# Interface mutations in an antibody Fv against an acyl carrier protein

The binder, an antibody Fv, covers a largely helical surface of the acyl carrier protein from Candidatus Mesenet, where acidic side chains flank a hydrophobic patch of leucine, valine and methionine. All structures and effects on binding described here are computed predictions, not laboratory measurements.

Target sequence: MAELDAMNESIESRVKEIISNQFKKDINQLSASSTFNDLGADSLDTVEVIMAVEDAFGISISDDDAQKMQNLGDIVKYIEHKSN

Starting design: VH: DVQLQESGPSLVKPSQTLSLTCSVTGDSSKIKYLSWIRKFPGNRLEYMGFVSRKGYTYYNPSLKSRISITRDTSKNQYYLDLNSVTTEDTATYYCANLSLLYWGQGTLVTVSA VL: DIVLTQSPATLSVTPGNSVSLSCRASQSINNDLHWYQQKSHESPRLLIKYASELLSGIPSRFSGSGSGTDFTLSINSVETEDFGMYFCQQSRILPLTFGGGTKLEIK

The two are predicted to dock like this:
């Protein structure tokens, strides 16, 4: 059961967990179209989410790439691209 | 229980580089980003920029051609370099975390011939 | 950059009286406005984050209100340790910017 639960986690689910923890939102209320602005994020919240994503996935996100990320789906696509 | 402390010269001559160090002691895990802020005579505060523990930087566009913020994570030290200073760079310089909750004590740097 | 305008520049008050300090932003910053106290020879101290959230350890006589462009820091029954400088700071957009400050001094 524990291994199956870990296998069911997706990049999207892990990103939703990061955003849920940062903004204290129910993970079920988040979707790929959820934007930082809709979440009430200020500039510092955005910086912290990007760092949490870098830590969780062991990747490095440039300032230029971070500036292009407007919603949860953008983050997920970036991680999928880096994982190839 | 994290402490931040600025150090460096108190007097710098015009056209030189102002170089400061921020030392982090105590629970350094609370500092994932290190910001620099300065307070001019007359109580005007200016946010200068930050560096993350992984080396990502943000610089205030007003300073971008002159500023460098770096770090040495093995020493828990962060550094500010400001090039080509003038008397207008005279200020008290602070280091702080990203949200500006934890601050150093500040260090006055005077730029004078 | 977002300009924060604080008024008044100086506020003289007798201890025991209440005061309000104003901070106005050049554009809407939602609730992304924070208040600091700075006494002589000390570092800034965060009092209130996100317009109205009082930090732990800050006396309940401090409160904040407002949203958008108009924000207020209120101090009910000013005490002698409250004298000093007060700054607002916005985090909506980088670079972070500060107001010019209000000096609270004894009347």
């Amino acid at each position: 059961m524990a291994e199956l639960d870990a296998m069911n986690e997706s990049i999207e689910s892990r990103v939703k967990e990061i955003i849920s923890n940062q903004f204290k939102k129910d993970i079920n209320q988040l979707s790929a179209s959820s934007t930082f602005n809709d979440l009430g994020a200020d500039s510092l919240d955005t910086v912290e989410v990007i760092m949490a994503v870098e830590d969780a996935f062991g990747i490095s996100i440039s300032d230029d790439d971070a500036q292009k990320m407007q919603n949860l789906g953008d983050i997920v696509k970036y991680i999928e691209h880096k994982s190839n | 229980d994290v402490q931040l402390q600025e150090s460096g010269p108190s007097l710098v001559k015009p056209s030189q580089t102002l170089s400061l160090t921020c030392s982090v002691t105590g629970d350094s895990s609370k500092i994932k980003y290190l910001s620099w802020i300065r307070k001019f005579p007359g109580n005007r505060l200016e946010y200068m920029g930050f560096v993350s523990r992984k080396g990502y930087t943000y610089y205030n566009p007003s300073l971008k051609s002159r500023i460098s913020i770096t770090r040495d994570t093995s020493k828990n030290q962060y550094y500010l370099d400001l090039n080509s200073v003038t008397t207008e760079d005279t200020a008290t310089y602070y280091c702080a975390n990203l949200s500006l909750l934890y601050w150093g004590q500040g260090t006055l740097v005077t730029v004078s011939a | 950059d977002i300009v924060l305008t604080q008024s008044p520049a100086t506020l003289s008050v007798t201890p025991g009286n209440s005061v309000s300090l104003s901070c106005r932003a050049s554009q809407s910053i939602n609730n992304d406005l924070h208040w600091y106290q700075q006494k002589s020879h000390e570092s800034p101290r965060l009092l209130i984050k996100y317009a109205s959230e009082l930090l732990s350890g800050i006396p309940s006589r401090f409160s904040g209100s407002g949203s958008g462009t108009d924000f207020t820091l209120s101090i009910n029954s000013v005490e002698t340790e409250d004298f000093g400088m007060y700054f607002c700071q916005q985090s909506r957009i980088l670079p972070l910017t500060f107001g010019g400050g209000t000096k609270l001094e004894i009347k």

Numbering is sequential along each chain, with no antibody scheme applied. Binder residues are marked heavy or light, and unmarked residues are the target's. Each step mutates the working design, the best so far, and only a predicted improvement is carried forward.

## 1. Heavy K54→R + heavy Y56→S + light R92→Q

With these mutations, predicted association with the target is favored over that of the starting design. In CDR-H2, heavy R54 keeps the salt bridge to D55 and also lies against E54, while heavy R53 gains contact with M51. Heavy S56 gives up the tyrosine's hydrogen bond to S60. In CDR-L3, light Q92 loses the hydrogen bonds to N37 and A41 but keeps the backbone bond to S43.

Arginine's broad charged group may suit the adjacent acids, though no mutation can be credited alone. All three enter the working design.

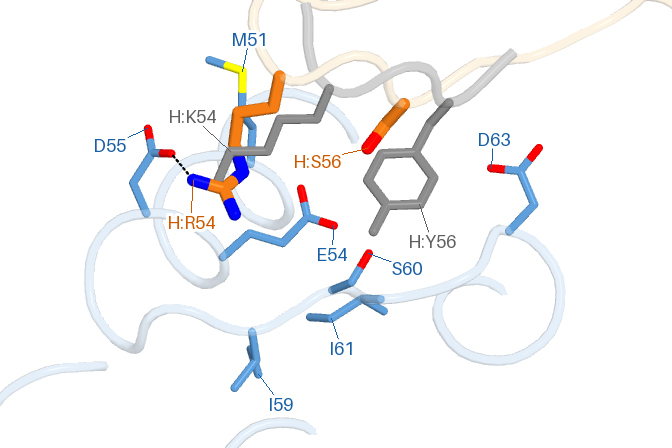
Heavy K54→R + heavy Y56→S near E54, D55 and S60, with old side chains gray, new ones orange and target residues blue. Dashes in these pictures mark polar contacts in a single prediction; the text goes by what most predictions agree on, which may be fewer bonds.

## 2. Heavy Y33→H + light S91→K

Predicted binding deteriorates sharply with this pair. In the working design, heavy Y33 of CDR-H1 covers V47 and M51 and hydrogen-bonds to the V47 backbone. Light S91 of CDR-L3 hydrogen-bonds to D42 and S43 and rests against L44. The variant cannot be placed reliably, so its contacts are unknown, but lysine may be too long for the serine's site.

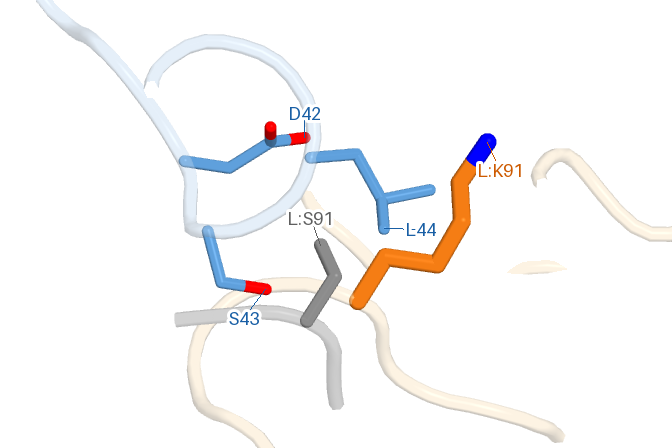
Light S91→K beside D42, S43 and L44.

## 3. Heavy S52→K

This variant is predicted to bind worse and is dropped. The CDR-H2 serine only grazes M51, whereas lysine forms a salt bridge with E54, and heavy Y58 gains contact with D63. However, heavy R54 loses its salt bridge to D55, heavy R53 leaves M51, and heavy L98 leaves E48. The new charge pair apparently does not repay the disturbance to its neighbors.

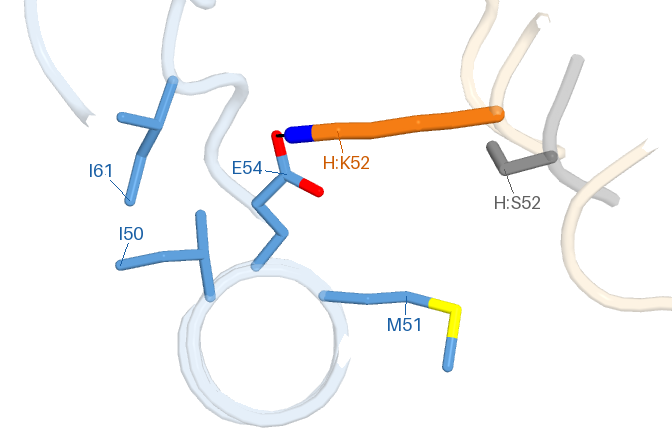
Heavy S52→K among I50, M51, E54 and I61.

## 4. Light S91→D

The binder bearing this mutation is expected to stick far worse than the working design. No dependable bound structure emerges. Aspartate would put a negative charge beside D42, where serine makes a hydrogen bond. Since the lysine variant also fares badly, the site may need a small, neutral side chain.

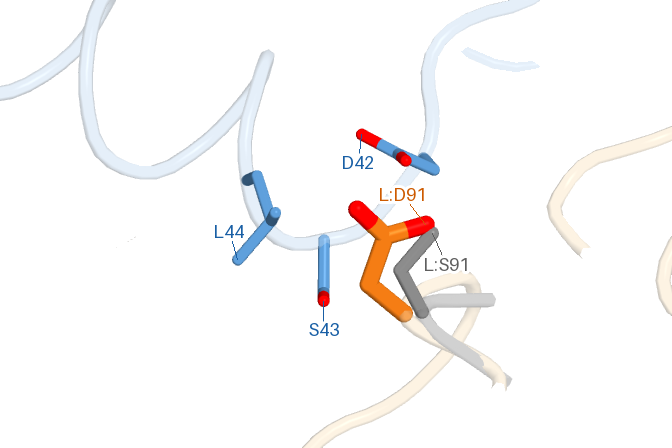
Light S91→D, overlaid on the earlier design's pose, with D42, S43 and L44.

## 5. Light I93→V

With valine here, the modelled hold on the target is essentially unchanged, and isoleucine stays. Both side chains only skim S43, so removing a carbon at this CDR-L3 position probably costs the interface little.

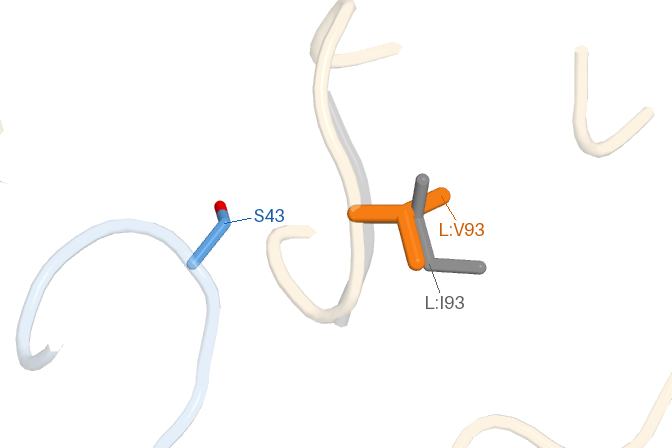
Light I93→V next to S43.

## 6. Heavy S56→Y + light D32→T

For the binder carrying this pair, predicted association is strongly disfavored. Light T32 in CDR-L1 stays against D42 and removes the aspartate's like charge, which should help in principle. The restored heavy Y56 finds no lasting partner, however, where serine brushed E54. Heavy R53 also loses its salt bridge to D55, and heavy R54 its packing against E54. The cost may lie in CDR-H2, but the two effects are not separated.

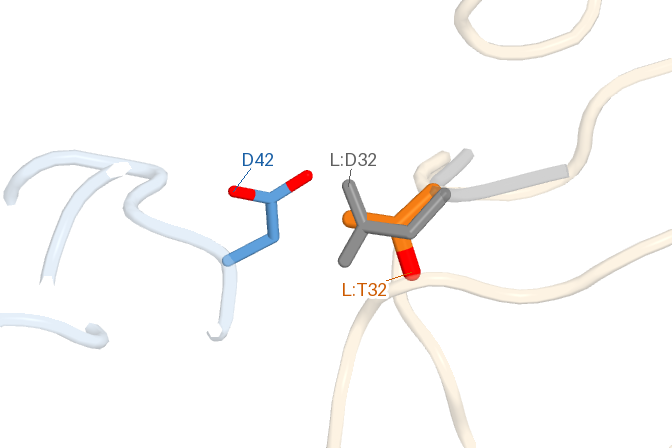
Light D32→T next to D42.

## 7. Light Q92→K

Computed binding remains about the same with lysine, so glutamine stays. Lysine adds a hydrogen bond to N37 and retains the backbone bond to S43. Arginine, glutamine and lysine all make that backbone bond, suggesting that the main chain matters more here than reaching N37.

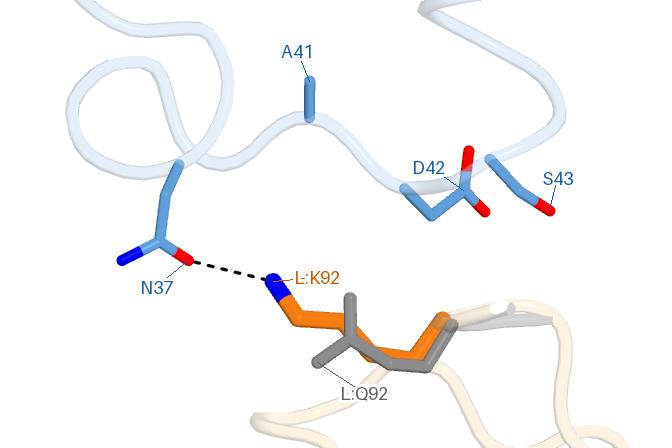
Light Q92→K with N37, A41, D42 and S43.

## 8. Heavy S52→K + heavy S56→I + light L94→I

This variant is dropped, with far worse predicted binding. The original heavy serines lightly touch M51 and E54, and light L94 of CDR-L3 sits against S43. The variant's placement is too uncertain for contacts to explain the result. Heavy S52→K is already unfavorable alone in this background, and the β-branched isoleucines may add crowding.

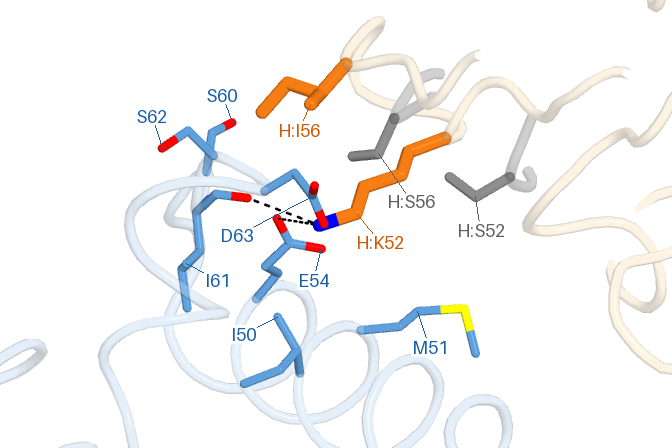
Heavy S52→K + heavy S56→I near M51, E54, S60 and I61.

## 9. Heavy S52→E + light S91→K

The binder bearing this pair is predicted to adhere far worse, and it has no trustworthy bound arrangement. Glutamate replaces a slight contact with M51 and would bring negative charge near E54. Lysine again removes the light-chain hydroxyl that bonds to D42. Either could be responsible.

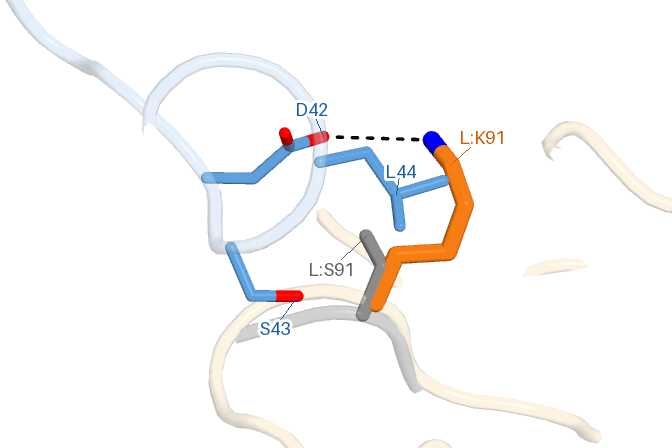
Light S91→K with D42, S43 and L44.

## 10. Heavy T57→V + heavy Y58→L + light S91→L

With these mutations, the computed hold loosens greatly. In CDR-H2, heavy V57 brushes D63 as threonine did, while heavy L58 loses the tyrosine's faint contact with it. Light L91 preserves the backbone bonds to S43 and lies against D42 and L44, but offers D42 no hydrogen bond.

Elsewhere, heavy Y33 gains contact with E48 but loses its bond to V47, and heavy R53 releases M51 and D55. Covering a carboxylate with a nonpolar group is plausibly one of several costs.

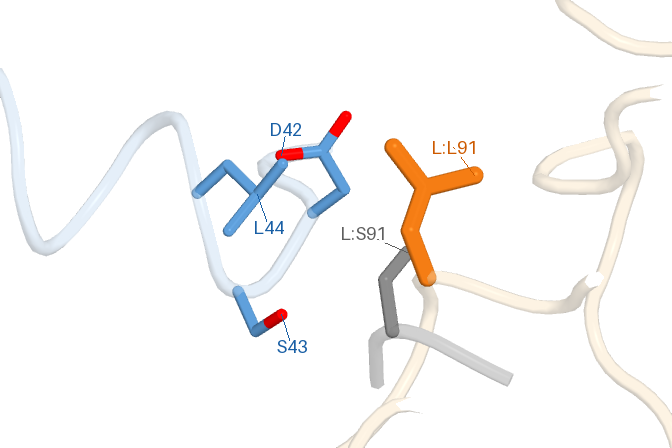
Light S91→L beside D42, S43 and L44.

## 11. Heavy R54→I + heavy S56→Y

For this pair, modelled association is strongly disfavored relative to the working design. Heavy I54 meets M51 but gives up the arginine's contact with E54 and salt bridge to D55, and heavy R53 comes off M51. Heavy Y56 trades serine's slight touch on E54 for packing and a hydrogen bond at D63. These gains seem not to offset losing a positive charge beside the acids, although the tyrosine may itself be costly.

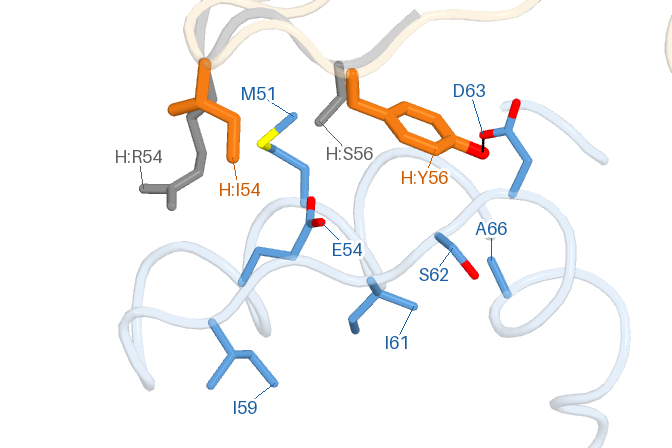
Heavy R54→I + heavy S56→Y near M51, E54 and D63.

## 12. Heavy R53→Y + light I93→L + light L94→W

Predicted binding falls steeply with this combination. Heavy Y53 still contacts M51, but a hydrogen bond replaces the salt bridge to D55. Light L93 remains marginal, while light W94 spreads from S43 onto L44 and V47.

Backbone bonding to S43 is disturbed: light S91 loses a bond, and light Q92 exchanges its main-chain pairing for a different bond. Heavy Y33 also loses its bond to V47. The bulky tryptophan may displace CDR-L3, though its effect is not isolated.

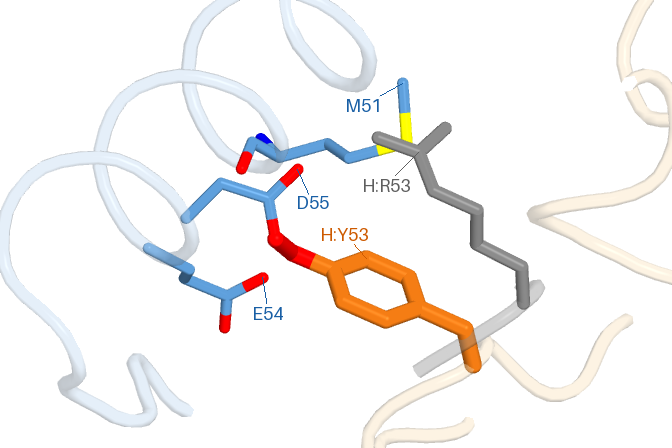
Heavy R53→Y with M51, E54 and D55.

## 13. Heavy R53→Y + heavy L98→T + light D32→Y

This variant is expected to bind worse and is set aside. Heavy Y53 again reduces the D55 salt bridge to a hydrogen bond. In CDR-H3, the smaller, polar heavy T98 scarcely reaches L44 and E48, which leucine covers. Light Y32 sheds the like charge near D42 and extends over G40 and A41, but light Y50 loses its packing and hydrogen bond with D42. Heavy Y33 loses its bond to V47 as well. Together these losses appear to outweigh the gains, which include a salt bridge from heavy R54 to E54.

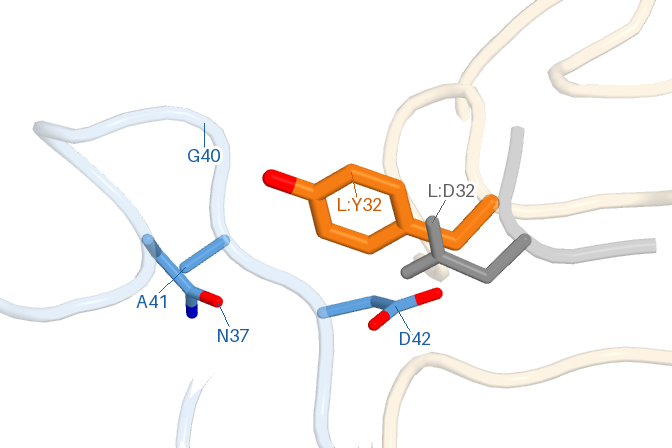
Light D32→Y near N37, G40, A41 and D42.

## 14. Heavy K32→G + heavy Y33→I

The binder bearing this pair is predicted to stick better, and both mutations join the working design. CDR-H1 itself loses contacts: heavy G32 no longer reaches M51, and heavy I33 keeps M51 but gives up the tyrosine's packing and hydrogen bond at V47.

In CDR-H2, heavy S52 gains a hydrogen bond to E54, and heavy R53 leaves M51. Heavy R54 exchanges its D55 salt bridge for packing against G58 and a hydrogen bond to that backbone. Smaller CDR-H1 side chains may let the neighboring loop settle differently, but neither mutation is tested alone.

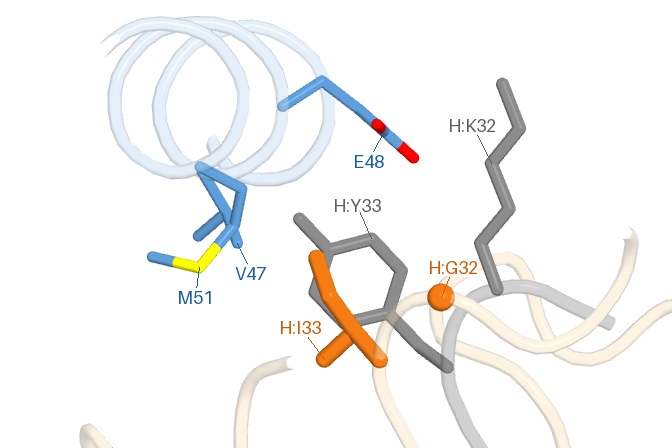
Heavy K32→G + heavy Y33→I near V47, E48 and M51.

## 15. Heavy Y58→K + light S91→Y

With this pair, the predicted hold loosens severely. Heavy Y58 rests against D63 in the working design, and light S91 still bonds to D42 and S43. No reliable complex is obtained for the variant. An aromatic ring probably overfills the serine's site, though losing the heavy tyrosine may contribute.

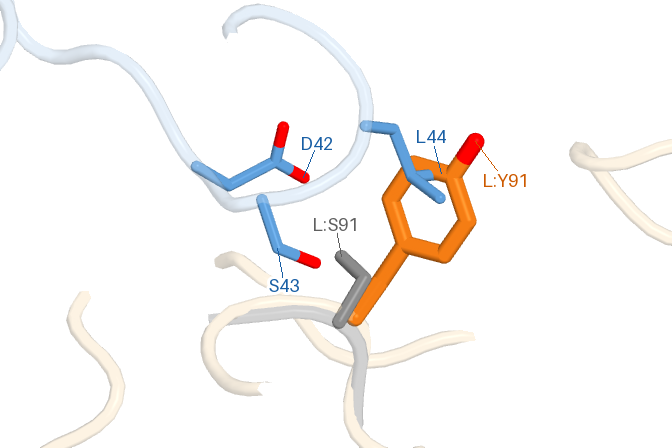
Light S91→Y, overlaid on the earlier design's pose, with D42, S43 and L44.

## 16. Heavy S56→I + light Q92→L

For the binder carrying these mutations, computed association is disfavored. Heavy S56 by now hydrogen-bonds to E54 and the I61 backbone, whereas isoleucine lacks a hydroxyl and makes only glancing contacts. Heavy S52 also lets go of M51 and E54, and heavy R54 loses its bond to G58. Light L92 keeps the backbone bond to S43, which points to the heavy mutation as the likelier cause.

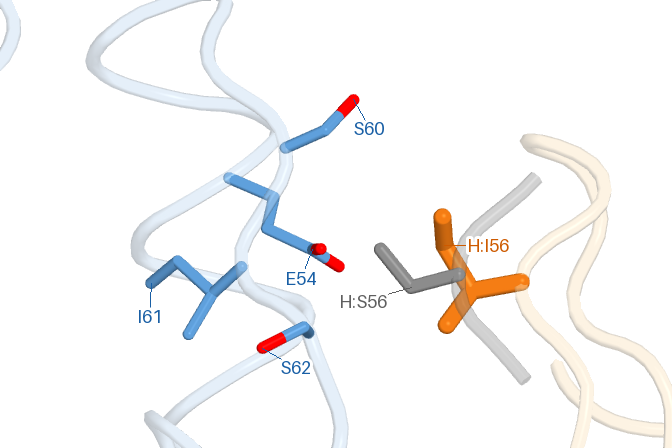
Heavy S56→I beside E54, S60, I61 and S62.

## 17. Heavy S52→K

Predicted binding improves with this mutation, and it is kept. Serine contacts M51 and hydrogen-bonds to E54. Lysine lies along both, forms a salt bridge with E54, and takes over the bond to the I61 backbone from heavy S56. Heavy R53 regains M51, while heavy R54 loses its packing against I59.

In step 3, the same mutation costs heavy R54 its salt bridge to D55. Here that arginine has already turned toward G58, which may explain why lysine is now accommodated.

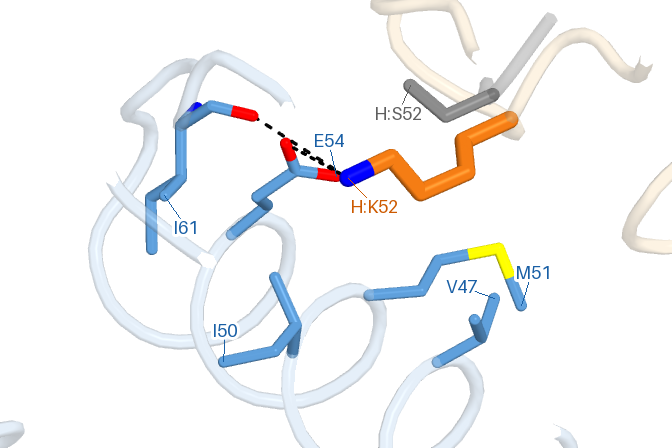
Heavy S52→K among V47, I50, M51, E54 and I61.

## Final design

The best design comes from step 17 and is predicted to bind far better than the start, with a confidently modelled interface. It carries heavy K32→G + heavy Y33→I + heavy S52→K + heavy K54→R + heavy Y56→S + light R92→Q.

Final sequence: VH: DVQLQESGPSLVKPSQTLSLTCSVTGDSSKIGILSWIRKFPGNRLEYMGFVKRRGSTYYNPSLKSRISITRDTSKNQYYLDLNSVTTEDTATYYCANLSLLYWGQGTLVTVSA VL: DIVLTQSPATLSVTPGNSVSLSCRASQSINNDLHWYQQKSHESPRLLIKYASELLSGIPSRFSGSGSGTDFTLSINSVETEDFGMYFCQQSQILPLTFGGGTKLEIK

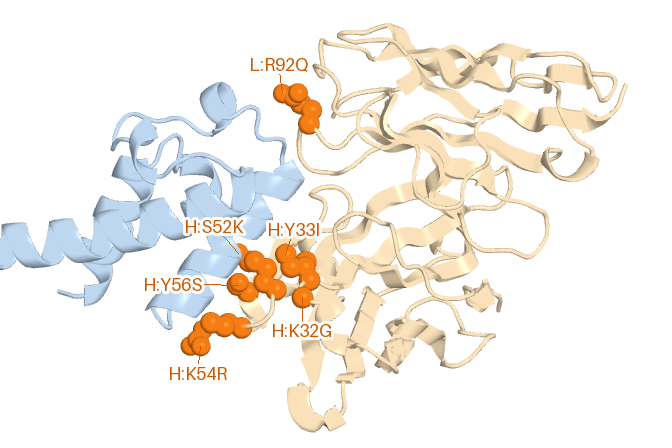
The whole final complex, with the target pale blue, the binder pale orange and side chains that differ from the start as orange spheres.

## What the target wants from a binder

At D42, S43 and L44, the predictions favor precise hydrogen bonding from the light chain. Light S91 appears to need its small, neutral hydroxyl: every variant replacing it fares far worse, although only aspartate is tested alone. Light Y50 also bonds to D42. Light position 92 works mainly through its backbone and accepts glutamine or lysine, while light position 93 accepts isoleucine or valine.

Over L44, V47 and M51, the favored design places the nonpolar heavy I33, heavy F50, heavy L98 and light L96. More bulk is not necessarily better, since glycine and isoleucine together are preferred to lysine and tyrosine at heavy positions 32 and 33.

At E54, D55 and the following loop, the predictions favor long, positive side chains at heavy positions 52 to 54, supported by a small hydrogen-bonding serine at heavy position 56. Lysine at heavy position 52 helps only after the CDR-H1 change. The predictions argue against replacing light S91, against combinations that remove these arginines or enlarge heavy S56, and against new contacts that disrupt the light chain's bonds to D42 and S43.